Substitutions in a nanobody designed against a bacterial Dabb family protein

The starting design is a 126-residue nanobody (VHH) that sits across a helix and the following strand of its target, a bacterial Dabb family protein. All structures and binding effects here are computed, and none is measured.

Target: MFIHNVYFWLAIGLDNEAIVAFEEGLESLCQSPPVKSGYYGTPADTHRDVVVNNYSYGMVLIFDDKAGQDAYQVGEVHQCFVAQHMSKWERVVVYDIQTQ

Starting design: EVQLQASGGGLVQAGGSLRLSCAASGRASGEIYNAWFRQAPGKEREFVTAIAGNSEFKSYTDSVKGRFTISRDNAKNTVYLEMNSLKPEDTAVYYCATFVFDFNEEDIALRLKKYWGQGTQVTVSS

Structure prediction before any mutation:
């Protein structure tokens, strides 16, 4: 499997309507082909020194393989998401995992 | 650094057309998006359309699909917005923007650099 992990830090001062639209965008990514399973959320209530919990949203997309991720990257849903919501971001970190 | 100059706004009757221009100067490295946003009185700035730097991919907010077209002339370093079938609700200050995905070596992260033009007024009368 290929697991695409994305963490977003959003700009300060976004209104509720902008945040709702962003969450709807994340939901659309999670439901988009060729994503096998997708999840998004906010930092969990866990507090150890090793836990990074200062991001705004995390998203996990699971693909059968890297080819699925490559197709997702050029897909319309992903490109629309980036175009429509990138103005809301300050920082993005990505961790891609190839399962053993 | 990128500097943007938007122009082409004006007063037009409903059903009319306008073409906005956004001339860019300066340079940026990284993946680039060119976009148009608008801000009506008393409202927040909202997304209208964007074009990806190296592809033909274009995205439009639903309310302008089929009426507005974004395009880019690389020789002139200029982005255009063709606005047709204009409605009174299209009245706003229109801002062009350039977004650059830039890798930040210091924190090993992708940072979004945002460059905005000063805006051009579009007024659509009944």
């Amino acid at each position: 499997m290929f697991i695409h992990n994305v963490y977003f830090w959003l700009a300060i001062g976004l209104d509720n309507e902008a945040i709702v639209a962003f969450e709807e965008g994340l939901e659309s990514l999670c439901q988009s082909p060729p994503v096998k399973s997708g999840y998004y959320g906010t930092p969990a209530d866990t507090h150890r020194d090793v836990v990074v919990n200062n991001y705004s949203y995390g998203m996990v997309l699971i693909f059968d393989d890297k080819a699925g991720q490559d197709a997702y990257q050029v897909g319309e849903v992903h490109q629309c998401f980036v175009a429509q919501h990138m103005s809301k971001w300050e920082r993005v970190v990505v961790y891609d995992i190839q399962t053993q | 650094e990128v500097q943007l100059q938007a122009s082409g706004g004006g007063l037009v009757q409903a059903g009319g057309s306008l073409r906005l221009s956004c001339a860019a100067s300066g340079r940026a490295s990284g993946e680039i998006y060119n976009a148009w946003f608008r801000q009506a009185p008393g409202k927040e700035r909202e997304f209208v359309t964007a074009i990806a730097g190296n592809s033909e991919f274009k995205s439009y907010t639903d309310s302008v699909k089929g009426r507005f077209t974004i395009s880019r002339d690389n020789a002139k370093n200029t982005v255009y917005l063709e606005m047709n079938s204009l409605k009174p609700e299209d009245t706003a200050v229109y801002y062009c923007a350039t977004f650059v995905f830039d890798f930040n070596e210091e924190d090993i992260a992708l940072r979004l650099k945002k460059y905005w033009g000063q805006g051009t007024q579009v007024t659509v009368s009944s």

Numbering is sequential along each chain, rather than by an antibody scheme. The target's helical stretch, from Glu76 to Lys88, meets the binder's Tyr33 in CDR1, Phe57 in CDR2, Phe99 and Phe101 in CDR3, and framework residues Phe37 and Phe47. Further along CDR3, the binder runs beside the target's Glu90 to Val92 strand, with Asp107 pairing with target Arg91 and Lys114 with target Glu90.

1. F57N. In CDR2, Phe57 lies against the target's Glu76, Gln79 and Cys80. F57N is likely a setback for predicted binding. Asn57 reaches only Gln79, and the binder's Ser59 loses its hydrogen bond to target Gln84. A small polar amide probably cannot cover the helix surface as the ring does.

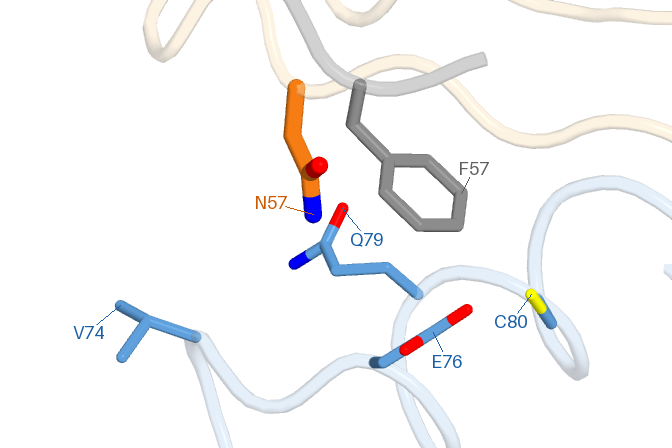
F57N beside target Val74, Glu76, Gln79 and Cys80, with the old side chain in gray, the new one in orange and target residues in blue. Here and below, any dashes link polar atoms that lie close in one sampled model; only those that persist from model to model count as bonds in the text.

2. R111P. Arg111 in CDR3 rests against target Arg91, which puts two positive charges close together. Flag on R111P: possible loss of predicted affinity. Pro111 only grazes Glu90 and Arg91. The binder's Ala109 gains contact with target Trp9 and a backbone hydrogen bond to Arg91, while its Phe101 trades Val82 and Met86 for Val92. Lost packing and a rearranged loop may cost more than removing the repulsion saves.

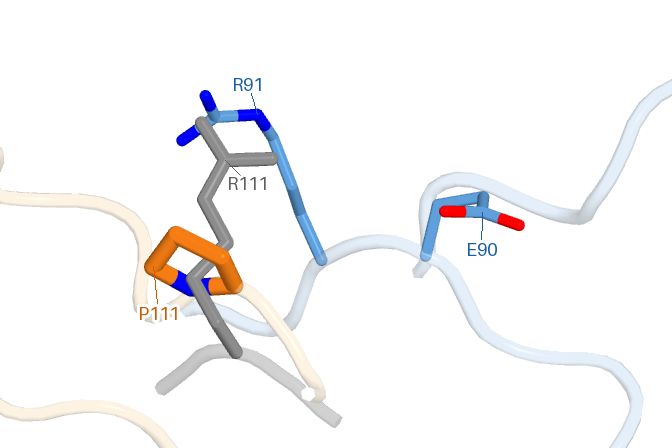
R111P shown with target Glu90 and Arg91.

3. F99P. Phe99, near the start of CDR3, presses on the target's Met86 and Ser87. When introduced into this binder, F99P is predicted to impair binding severely. The variant has no reliable bound position, so its contacts cannot be read. Proline removes the aromatic ring and a backbone NH, and either loss could unsettle the base of the loop.

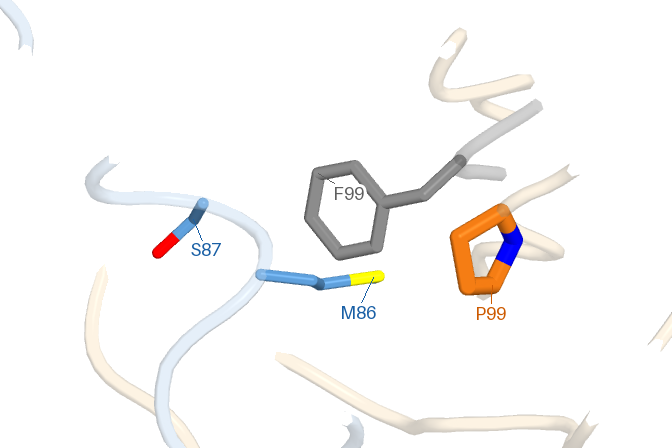
F99P shown with target Met86 and Ser87.

4. F57V. This candidate puts a small hydrophobic side chain where Phe57 covers target Glu76, Gln79 and Cys80. With F57V, the modelled complex seems more loosely bound. Val57 keeps Glu76 and Gln79, but Cys80 now meets the binder's Ser59 instead. Being nonpolar is apparently not enough without the ring's breadth.

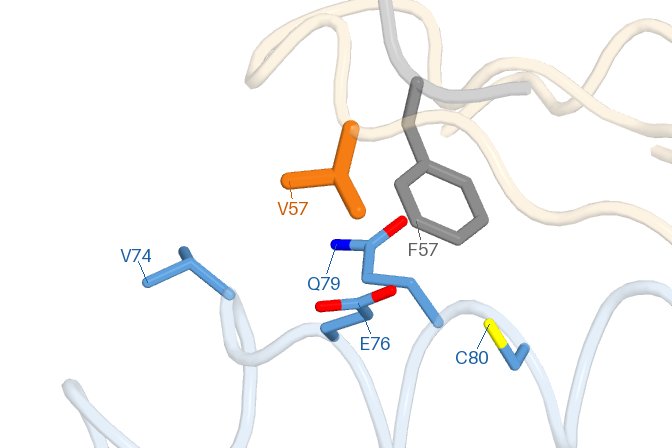
F57V shown with target Val74, Glu76, Gln79 and Cys80.

5. Y33S. Tyr33 in CDR1 spans the target's Val82, Ala83 and Met86. With Y33S, this binder is expected to grip the target worse. Ser33 touches only Met86, and the binder's Phe101 loses Val82. Elsewhere, its Ala50 meets Ala83, its Ser55 hydrogen-bonds to Gln79, and its Glu44 is no longer near the like-charged Asp15. These gains seem too small to replace a ring on a hydrophobic patch.

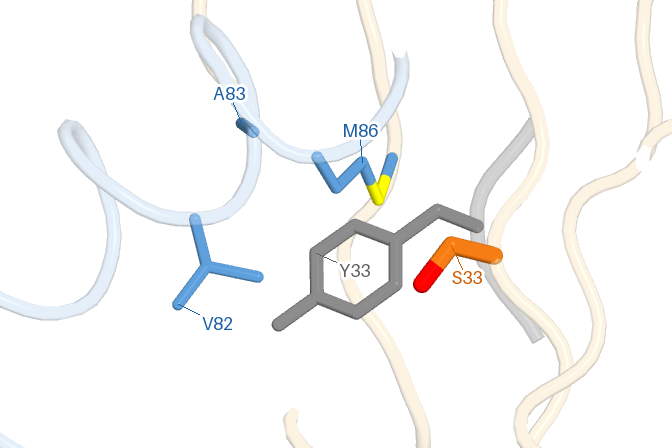
Y33S shown with target Val82, Ala83 and Met86.

6. L110I. Leu110 in CDR3 makes a backbone-to-backbone hydrogen bond with target Val92. L110I is likely an improvement in predicted binding, and it is carried forward. Ile110 keeps that bond, while the binder's Ser55 gains a hydrogen bond to Gln79 and its Leu112 loses contact with Met86. Isoleucine branches at the beta carbon and favors an extended backbone, which may steady the pairing with the target's strand.

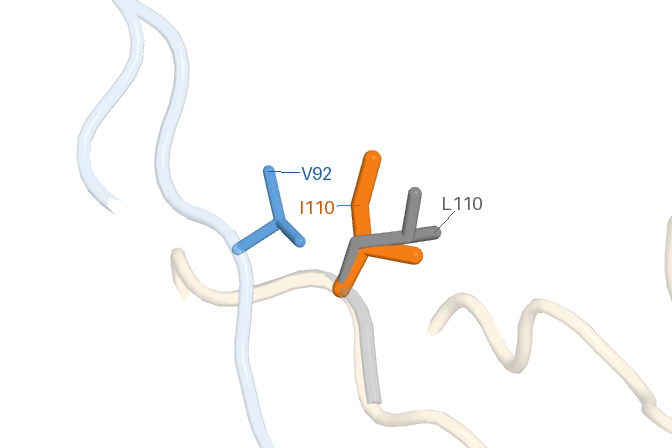
L110I shown with target Val92.

7. F99G. The best design so far, which carries L110I, still has Phe99 against target Met86 and Ser87. Flag on F99G: possible large loss of predicted affinity. Again no dependable binding arrangement emerges. Glycine is flexible and proline rigid, so the simplest reading is that both suffer from the missing ring.

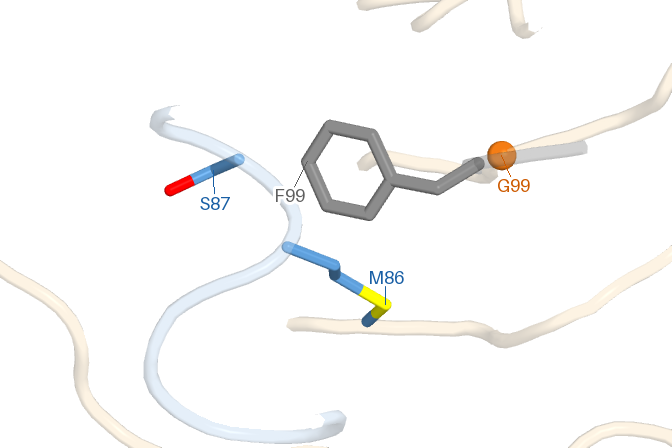
F99G, laid onto the earlier design's pose, shown with target Met86 and Ser87.

8. I110Q. Ile110 holds the backbone hydrogen bond to target Val92. When introduced into this binder, I110Q sharply impairs modelled binding. Gln110 keeps the bond, the binder's Leu112 regains Met86, and its Ser55 lets go of Gln79. These shifts hardly explain so large a drop. Glutamine is polar and lacks the beta branch, so it may support this stretch of CDR3 poorly.

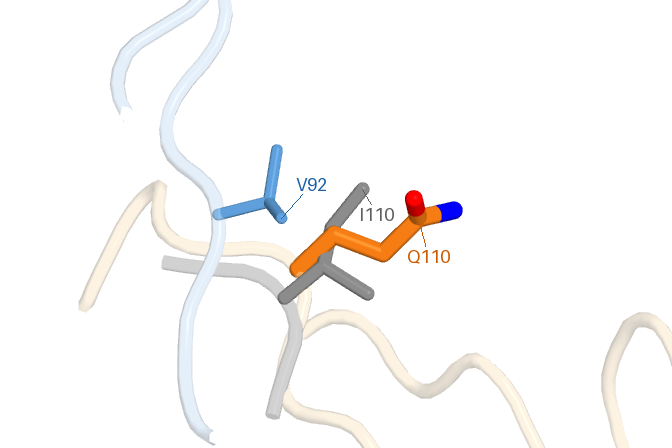
I110Q shown with target Val92.

9. F57T. Threonine is close to valine in size but carries a hydroxyl, and here it replaces the ring lying on target Glu76, Gln79 and Cys80. With F57T, the complex is predicted to be more loosely bound. Thr57 retains only Gln79. The binder also loses the hydrogen bond from Ser55 to Gln79 and the packing of Arg111 on Arg91. Asparagine, valine and threonine all fall short, which points to side-chain area as what matters here.

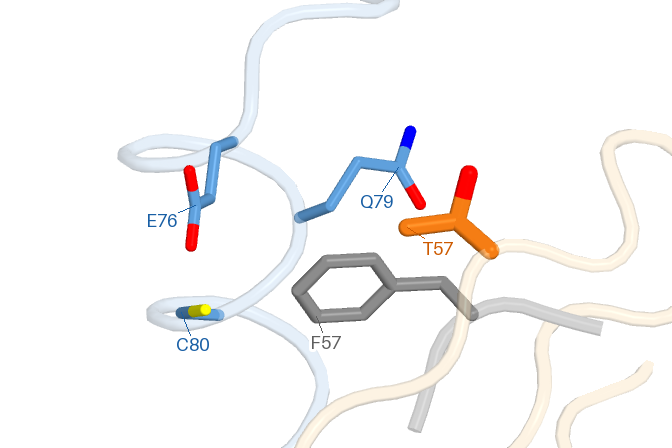
F57T shown with target Glu76, Gln79 and Cys80.

10. A109S. Ala109 in CDR3 sits against target Arg91. With A109S, this binder is predicted to grip the target better, so the best design so far becomes A109S+L110I. Ser109 still touches Arg91, and the binder's Ser55 loses its hydrogen bond to Gln79. A small hydroxyl may suit these charged surroundings, but no new hydrogen bond to the target appears, and the contacts leave the gain unexplained.

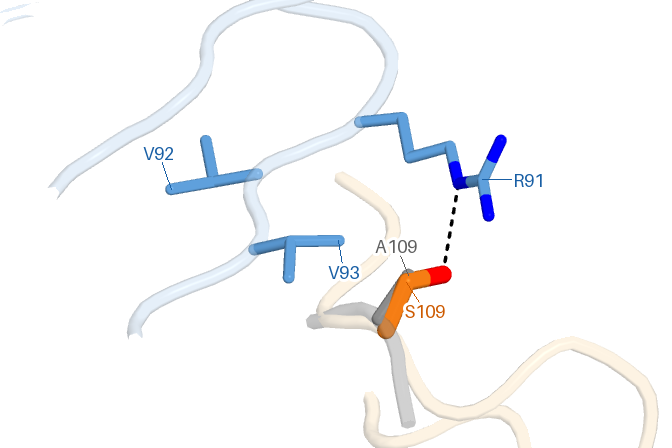
A109S shown with target Arg91, Val92 and Val93.

11. I110F. An aromatic ring replaces Ile110, whose backbone pairs with target Val92. I110F is likely a major setback for computed binding. The backbone bond survives and the binder's Leu112 regains Met86, so the contacts do not reveal the cause. Taken with the leucine and glutamine results, this suggests the position prefers a compact aliphatic side chain, ideally beta-branched, over polarity or extra bulk.

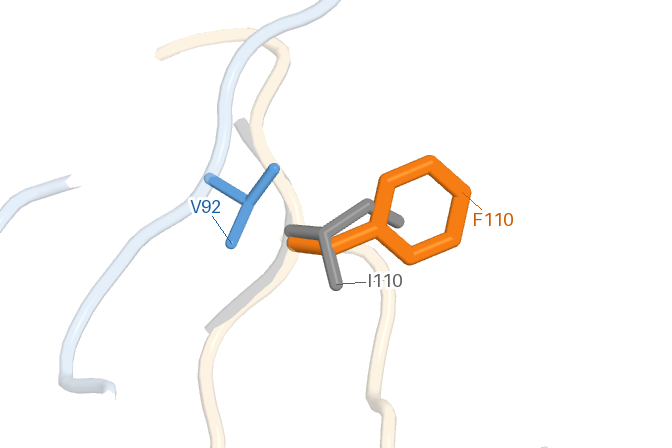
I110F shown with target Val92.

12. D107E. Asp107 in CDR3 lies against target Arg91 and forms a salt bridge with it. Flag on D107E: possibly no change in predicted affinity. Glu107 keeps both the packing and the bridge, probably because the flexible arginine can meet a carboxylate at either length. Asp107 stays.

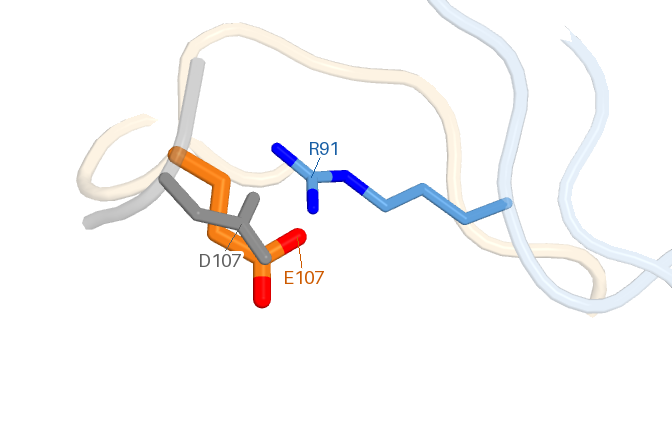
D107E shown with target Arg91.

13. Y33L. Leucine offers an aliphatic surface where Tyr33 covers target Val82, Ala83 and Met86. When introduced into this binder, Y33L is expected to impair binding greatly. The variant cannot be placed on the target with confidence. Since serine also loses ground, tyrosine's flat ring, perhaps with its hydroxyl, seems to matter more than hydrophobicity alone. Why leucine suffers the larger drop is unclear.

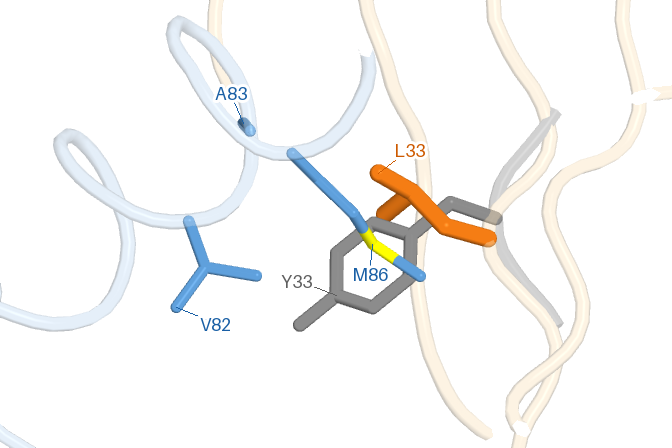
Y33L shown with target Val82, Ala83 and Met86.

14. R111K. This substitution keeps the positive charge where Arg111 lies against target Arg91. With R111K, the computed complex seems more loosely bound. Lys111 still touches Arg91, though the close approach of like charges is gone. Both lysine and proline remove that approach without helping. Flat guanidinium groups can stack despite their charge, which may be what arginine offers here.

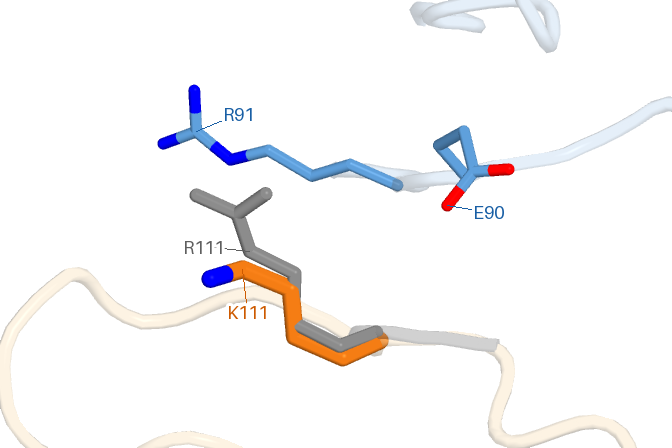
R111K shown with target Glu90 and Arg91.

15. L112I. In the best design so far, Leu112 in CDR3 rests on target Trp89 and makes a backbone hydrogen bond with the backbone of Glu90. With L112I, this binder is modelled as gripping the target better, and the substitution is kept. Ile112 makes the same contacts, so they do not account for the gain. As at position 110, beta branching may favor the extended shape needed alongside the target's strand.

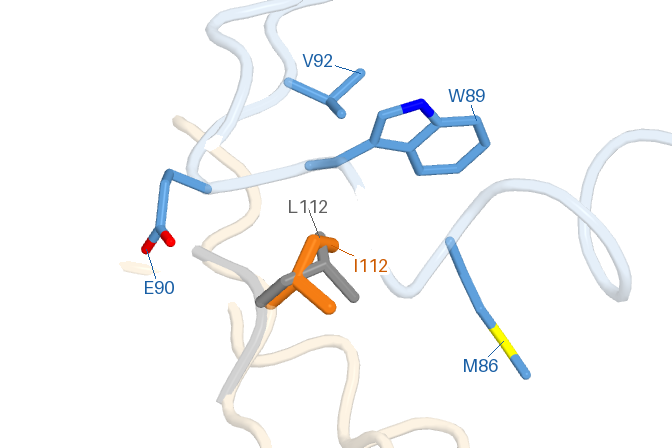
L112I shown with target Met86, Trp89, Glu90 and Val92.

16. S55T. In the best design so far, now A109S+L110I+L112I, Ser55 in CDR2 again hydrogen-bonds to target Gln79. S55T is likely a wash for predicted binding, and Ser55 stays. Thr55 merely brushes Gln79. That hydrogen bond comes and goes among the candidates without tracking their outcomes, so it probably contributes little.

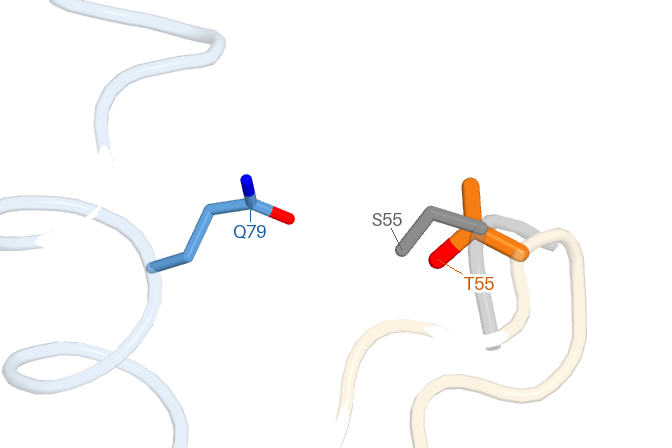
S55T shown with target Gln79.

The best design overall is A109S+L110I+L112I. It is predicted to bind far better than the starting design, with a confidently modelled interface.

Final design: EVQLQASGGGLVQAGGSLRLSCAASGRASGEIYNAWFRQAPGKEREFVTAIAGNSEFKSYTDSVKGRFTISRDNAKNTVYLEMNSLKPEDTAVYYCATFVFDFNEEDISIRIKKYWGQGTQVTVSS

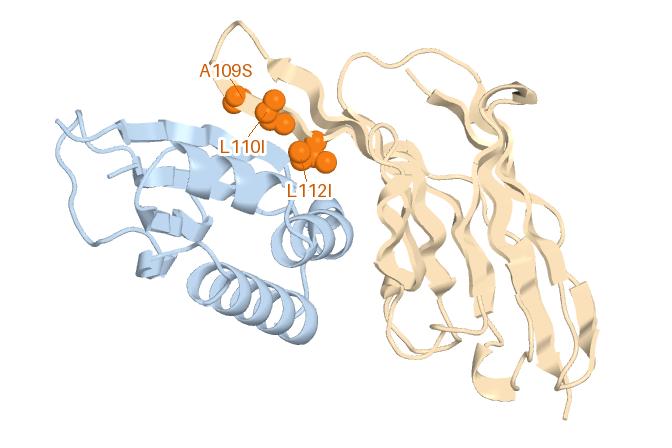
The whole final complex, with the target in pale blue, the binder in pale orange and the side chains that differ from the start as orange spheres.

On the target's helix, the predictions favor broad aromatic side chains from the binder: Tyr33 over Val82 and Met86, Phe57 over Glu76, Gln79 and Cys80, and Phe99 over Met86 and Ser87. Every non-aromatic replacement tried at these positions lowers predicted binding, drastically so for leucine at 33 and for proline or glycine at 99. The binder's Phe37, Phe47, Ser59, Phe101 and Lys114 also contact the target, but their importance is untested.

Along the target's strand, the predictions favor isoleucine at binder positions 110 and 112, whose backbones pair with target Val92 and Glu90. Around target Arg91, they favor serine at 109 and arginine at 111, and accept either acidic residue at 107. They argue against glutamine or phenylalanine at 110, and against swapping Arg111 for lysine or proline, even though it sits beside a like charge.